Researcher: A lysine on one strand of the target stands out, forming a salt bridge with our starting minibinder. The target is dihydrofolate reductase from Actinomycetes.

Target sequence: MRKLCYFVAISIDGYIAAPDGTYEDFNPGPEYIALLKEHFPETLPKPALDAFGIDSTVENVRFDTVVSGRNTYEVGAKVGLTDQYPRLRQYVVSSSMSGQPDPAVKLISGNPVAAIRELKKEDGKDIYLCGGATLAQALMSEIDELIVKVNPVVLGSGIPLFSGGYEPRRFEFVEGWSGSDVQIMRYAKVKVS

Starting binder: MKTIKEKREETAYQIYEVVLKMFDGGDNSGSVSEETQKRYLELIKKFKKYSKELKELKEKEKQ

Here is the predicted structure of the unmutated complex.
């Protein structure tokens, strides 16, 4: 079955955003960029793909599908970017949208857990859970892997990676990629028998 | 003095930086400041301009 992978930037001390929800304290450098281009090219939004000349001759490495919450999607839509991940099948989770915001984007208006389970039954590459934190928390039972992009910054407070009550969930380290300006670590969820 | 190629490359990295600040995960309740949105649009316009100028320069050098 296809895996749901939460692929997200994080601070050293476990926050994915500042307290007001912004991501502006993460400052990617050239090695961060190089690692994303080589190992996760399909996760780059269209303006980054265009800026780096990544075209259709570059094959997807890991993902063929992206799932985003409405507020996460609206970040790009506010600046006129409605086809945000042109290398991926694009889904937006929202009960309040009245129609598709772009021909390339499909709407999940019902139960997101049920929708993800149906996507996992299809053949293909894995599913990129783009975020945000609210959708990731709602999909916690469905997350098979965490791929965290650890930025060399300590925030001290902010939006934590997960905010549900105390409930230990075990993951096994699978592999990592290192640069002077990022540590990318892939963790697989350990299934409890 | 920066060349057109160097200006384009610098703009590409600035686009990547602003794009990651806008799209690289986080809380759904978060917002991107109007200043960051304006910077994104300015950088996209700059990149298109420098890409056109570089293409024209390379075409003249072939002639």
């Amino acid at each position: 079955m296809r895996k749901l992978c939460y692929f997200v930037a994080i601070s050293i001390d476990g926050y994915i955003a500042a307290p007001d929800g912004t991501y502006e304290d993460f400052n990617p450098g050239p090695e961060y960029i190089a690692l994303l281009k080589e190992h996760f090219p399909e996760t780059l939004p269209k303006p980054a793909l265009d800026a780096f000349g990544i075209d259709s001759t570059v094959e997807n490495v890991r993902f063929d599908t992206v799932v985003s919450g409405r507020n996460t999607y609206e970040v790009g839509a506010k600046v006129g970017l409605t086809d945000q991940y042109p290398r991926l099948r694009q889904y937006v989770v929202s009960s309040s949208m009245s129609g598709q915001p772009d021909p390339a984007v499909k709407l999940i208006s019902g139960n997101p857990v049920a929708a993800i389970r149906e996507l996992k039954k299809e053949d293909g590459k894995d599913i990129y859970l783009c975020g945000g934190a609210t959708l990731a928390q709602a999909l916690m039972s469905e997350i098979d892997e965490l791929i965290v992009k650890v930025n060399p910054v300590v925030l001290g407070s902010g939006i934590p990676l997960f905010s549900g009550g105390y409930e230990p969930r075990r993951f096994e380290f699978v592999e990592g990629w290192s640069g002077s300006d990022v540590q990318i670590m892939r963790y697989a969820k350990v299934k409890v028998s | 003095m920066k060349t057109i190629k160097e200006k384009r490359e610098e703009t590409a990295y600035q686009i990547y930086e602003v794009v990651l600040k806008m799209f690289d995960g986080g809380d759904n309740s978060g917002s991107v400041s109007e200043e960051t949105q304006k910077r994104y649009l300015e950088l996209i316009k700059k990149f298109k301009k420098y890409s056109k100028e570089l293409k024209e320069l390379k075409e003249k050098e072939k002639q």

How do the two fit together?

Modeller: That lysine, K149, pairs with binder D24. The binder's first helix lies along a largely hydrophobic surface, the following loop reaches toward target N71 and A133, and the second helix touches target V79. Every structure and binding verdict here comes from computation, not experiment.

Researcher: What does K21Y+D27A+N28I do?

Modeller: Predicted affinity is about the same, so the parent stays. Binder Y21 trades a hydrogen bond to target N27 for bonds to Y23 and E24. In the binder, A27 makes a backbone bond to target T72, while I28 leaves target N71 for target I16. These exchanges may cancel out.

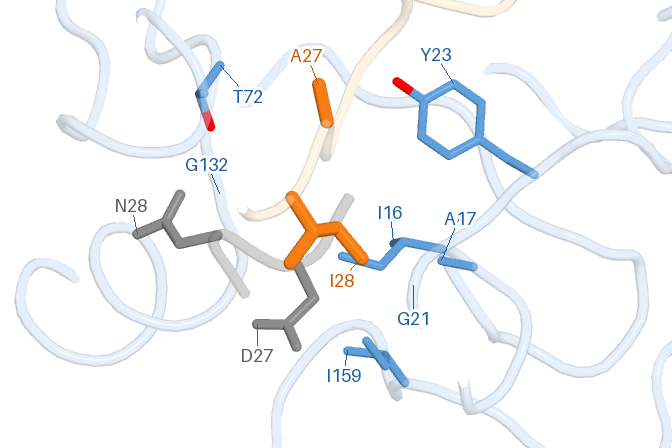
Binder swaps N28I and D27A near target I16, Y23 and T72, with old side chains gray, new ones orange and target residues blue. The close-ups each come from a single predicted structure, whose polar contacts are dashed; the discussion ignores those that don't recur across predictions.

Researcher: And Y16I+L20I+S31K?

Modeller: This variant is expected to be a stronger binder and becomes the parent. On the first helix, the smaller I16 gives up target P28, L36 and L44 but keeps I33 and F52. Binder I20 now covers the vacated residues, so the two isoleucines may share this greasy patch better. Loop residue K31 adds a hydrogen bond to the backbone of target D20. No single swap can claim the gain.

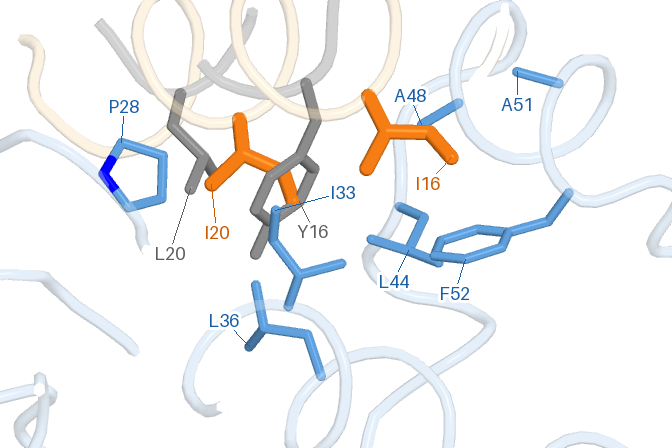
Y16I and L20I beside target P28, I33, L36, L44 and F52.

Researcher: What about E17D+G30R+S33I?

Modeller: The predicted effect is strongly negative. Binder D17 rests against target P28, but R30 brings a positive charge near target K78, and the isoleucine at 33 loses serine's hydrogen bonds to target E24. The binder also shifts position. Repulsion and lost polar bonds are plausible causes.

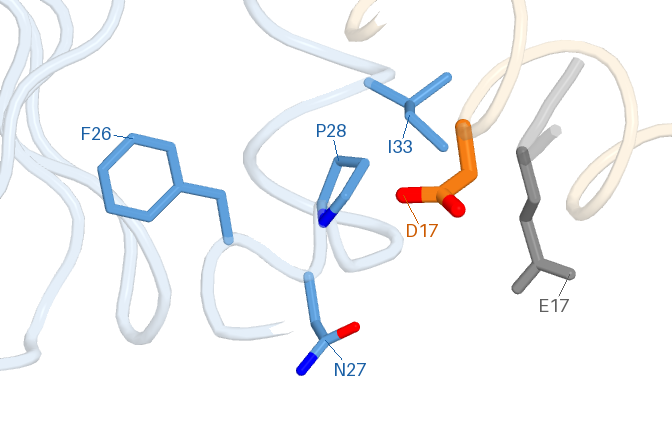
E17D near target F26, N27, P28 and I33.

Researcher: How does I15V+N28A+Q37A fare?

Modeller: Predicted affinity is higher, making this the parent. Binder V15 keeps target P47 and A51, while A37 on the second helix largely withdraws from target V79. Binder A28 gives up bonds to target N71 and T134, settles against target I16 and bonds backbone to backbone with A133. A small side chain may let the loop sit closer, though the swaps aren't separated.

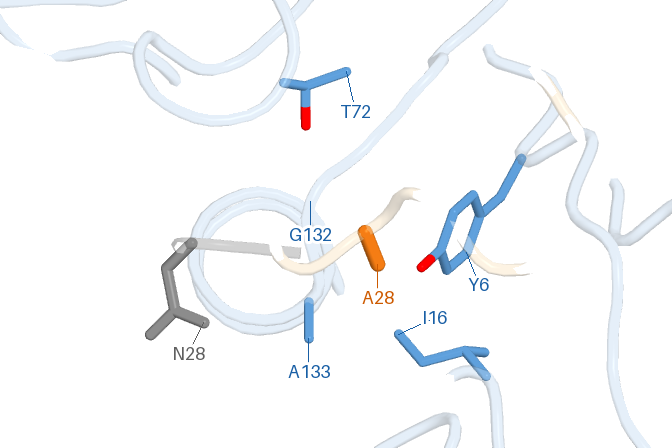
N28A near target I16, G132 and A133, with the old binder laid onto the new pose.

Researcher: What happens with A28V+Y40K?

Modeller: It is expected to be a weaker binder. The pose moves, and binder V28 loses target I16 and A133. Binder K40 touches target Y23 instead of P47 and V79. Removing the aromatic ring from those nonpolar residues may loosen the second helix.

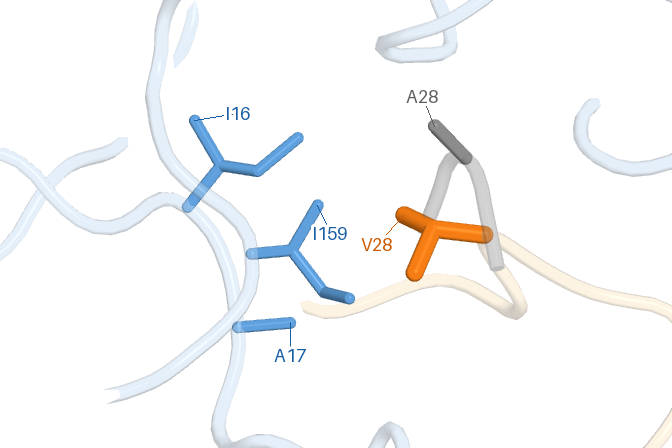
A28V near target I16, A17 and I159, with the old binder laid onto the new pose.

Researcher: And I16M+S29V?

Modeller: Predicted affinity is lower. Binder M16 reaches target L44 but drops A51, and binder I20 loses L44, so that contact merely changes hands. In the loop, V29 lacks the hydroxyl that bonds to the backbone of target G21. Either change could account for the decline.

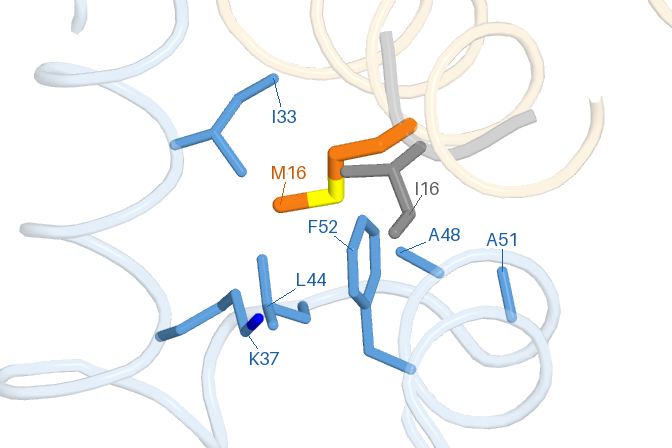
I16M among target I33, L44, A48, A51 and F52.

Researcher: Next, V19L+A28M+F47M?

Modeller: The variant is expected to be a much weaker binder. Binder L19 loses target P45, and M47 loses target D50. Binder M28 turns toward target Y23, T72 and V75, abandoning the A133 bond. Binder residues 15 and 16 also leave target A51, suggesting that the first helix sits less snugly.

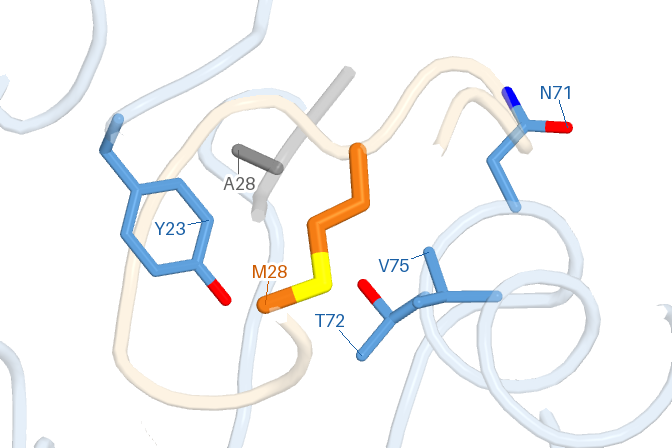
A28M near target Y23, T72 and V75, with the old binder laid onto the new pose.

Researcher: What does M22Q+S29D do?

Modeller: Predicted affinity is far lower. Binder Q22 keeps target V75 but loses V79 and a backbone bond to Y23; a polar amide probably suits those valines less than methionine does. Binder D29, like valine before it, loses the bond to target G21.

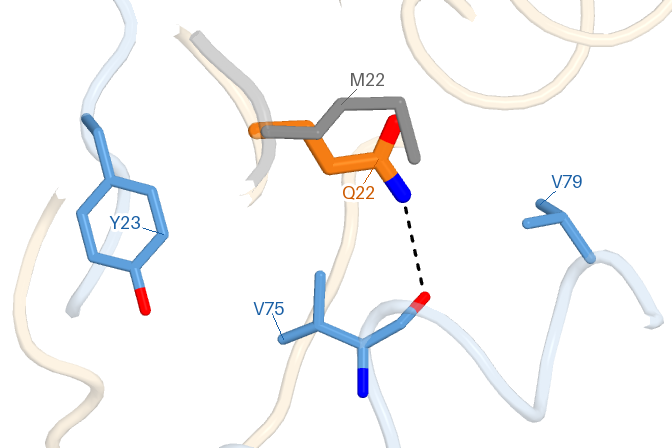
M22Q beside target Y23, V75 and V79.

Researcher: How about I20L+F23M+A28V?

Modeller: The predicted effect is neutral, and the parent stays. Binder L20 loses target I33 and L44, but M23 retains phenylalanine's partners, target P45, G76, L81 and Q84. Binder V28 now fits against target G21, A133 and I159. Valine can evidently be accommodated, which casts suspicion on Y40K in the earlier pair.

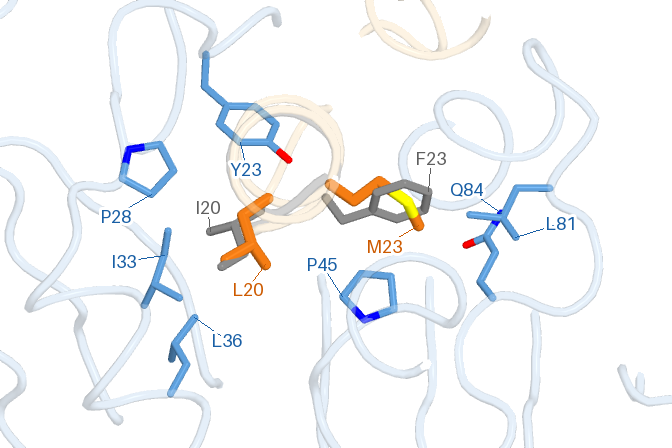
F23M and I20L near target P28, I33, L36, P45, L81 and Q84.

Researcher: And A12L+D27N?

Modeller: The predicted effect is negative. Binder N27 gains hydrogen bonds to target T72 and Y85. However, although binder L12 still touches target A51, nearby V15 loses target P47 and A51. The larger leucine may prop the helix away from the surface.

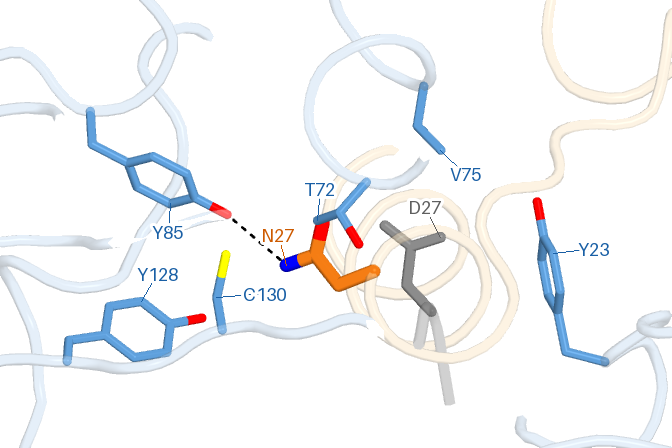
D27N near target Y23, T72, Y85 and C130.

Researcher: What about K21L+D27L?

Modeller: Predicted affinity is essentially unchanged, so neither swap is kept. Binder L21 forfeits a salt bridge to target E24 and a hydrogen bond to target N27. Binder L27 moves from target Y23 to T72 and C130, with a backbone bond to T72. New packing may offset the polar losses.

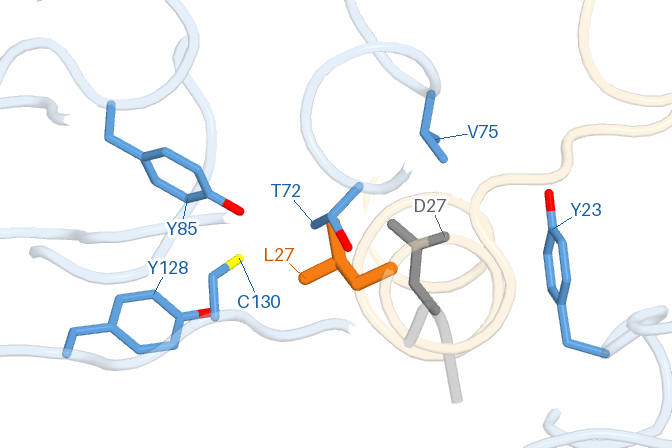
D27L near target Y23, T72, V75 and C130.

Researcher: How does V19L+K31S+L41F do?

Modeller: It is expected to be a far weaker binder. Binder S31 hardly meets the target, and F41 touches target V79 just as leucine does. Binder L19 again loses target P45, while V15 comes away from target P47 and A51. Both variants with L19 fare badly, hinting that leucine fits poorly here.

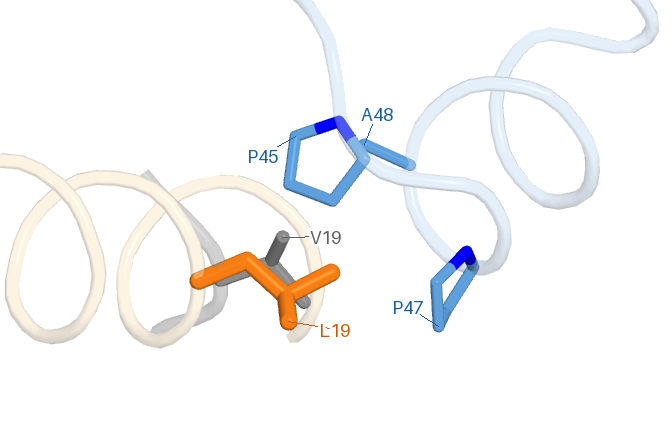
V19L beside target P45, P47 and A48.

Researcher: And D27A+T36D?

Modeller: The predicted effect is positive, and this becomes the parent. Binder A27 exchanges contact with target Y23 for a backbone bond to T72. On the second helix, D36 hydrogen-bonds to target Y23, whereas threonine only grazes the target. Binder S33 also bonds to that tyrosine. D27A appears earlier in a neutral variant, so the gain may depend on T36D or the changed surroundings.

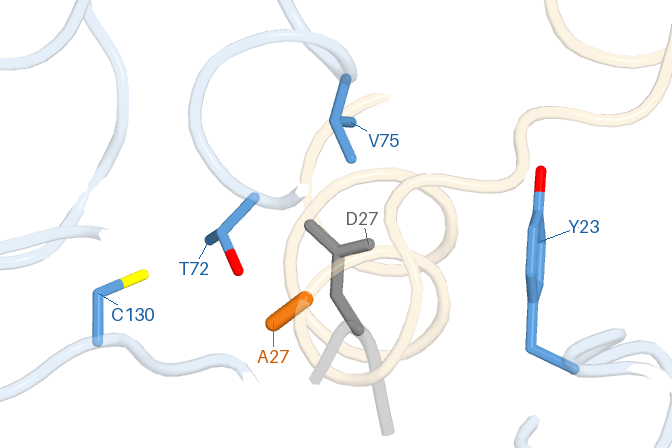
D27A near target Y23, T72, V75 and C130.

Researcher: What happens with K21L+K31S+Y40F?

Modeller: Predicted affinity is lower. Binder L21 loses the hydrogen bond to target N27, S31 loses the one to target D20, and binder A28 lets go of target A133. Binder F40 keeps target P47 and V79. Since K21L also occurs in a neutral variant, a loosened loop is a reasonable suspect.

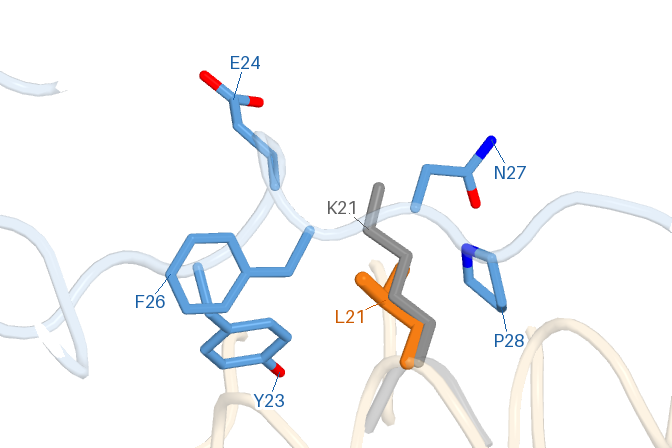
K21L near target Y23, F26, N27 and P28.

Researcher: How about I16Y+I20L+A28N?

Modeller: The predicted effect is strongly negative. These swaps restore starting residues. Binder Y16 loses target A48 and A51, and L20 loses target L44. Binder N28 bonds to the backbone of target A9 and I16 instead of A133. Poorer hydrophobic packing may outweigh those new bonds.

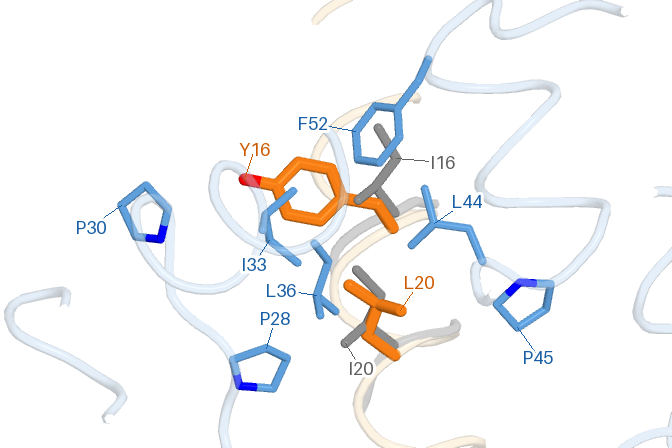
I20L and I16Y near target P28, I33, L36, L44 and F52.

Researcher: And I16Y+E17D+Y40F?

Modeller: This variant is expected to be a much weaker binder. Binder Y16 takes target L44 and drops A51, while I20 loses target I33 and L44, suggesting that the ring crowds its neighbour. The contacts of binder D17 and F40 are unchanged, so they don't reveal any contribution from those swaps.

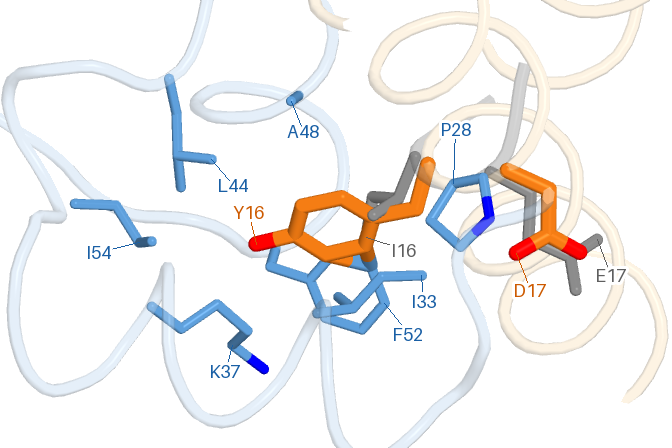
I16Y and E17D near target P28, I33, L44, A48 and F52.

Researcher: Which design comes out best overall?

Modeller: The one carrying I15V+Y16I+L20I+D27A+N28A+S31K+T36D+Q37A. Its predicted affinity is far higher than at the start, and its interface is modelled with confidence.

Final binder: MKTIKEKREETAYQVIEVVIKMFDGGAASGKVSEEDAKRYLELIKKFKKYSKELKELKEKEKQ

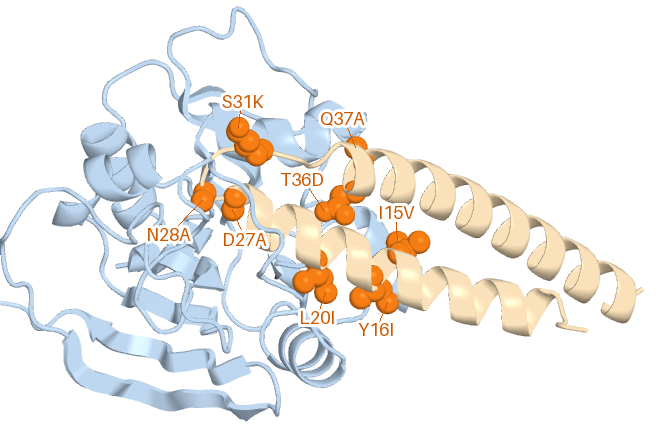
The final complex, with the target pale blue, the binder pale orange and side chains that differ from the start as orange spheres.

Researcher: So what does this target want from a binder?

Modeller: The predictions favor compact hydrophobic side chains along the first helix: A12, V15, I16, V19 and I20, covering target I33, L36, L44, P45, P47, A51 and F52. Binder M22, F23 and Y40 supply larger nonpolar surfaces around target P45, V75 and V79. Binder D24 pairs with target K149, though no variant tests it.

In the loop region, they favor alanines at 27 and 28, whose backbones bond to target T72 and A133, although some larger residues are tolerated. Binder S29 and K31 bond to the backbone of target G21 and D20, while S33 and D36 engage target Y23.

They disfavor extra bulk at binder positions 12, 16 and 19, a polar residue at 22, lysine at 40, losing the serine at 29, and positive charge near target K78. These lessons are inferences, because every variant combines several swaps.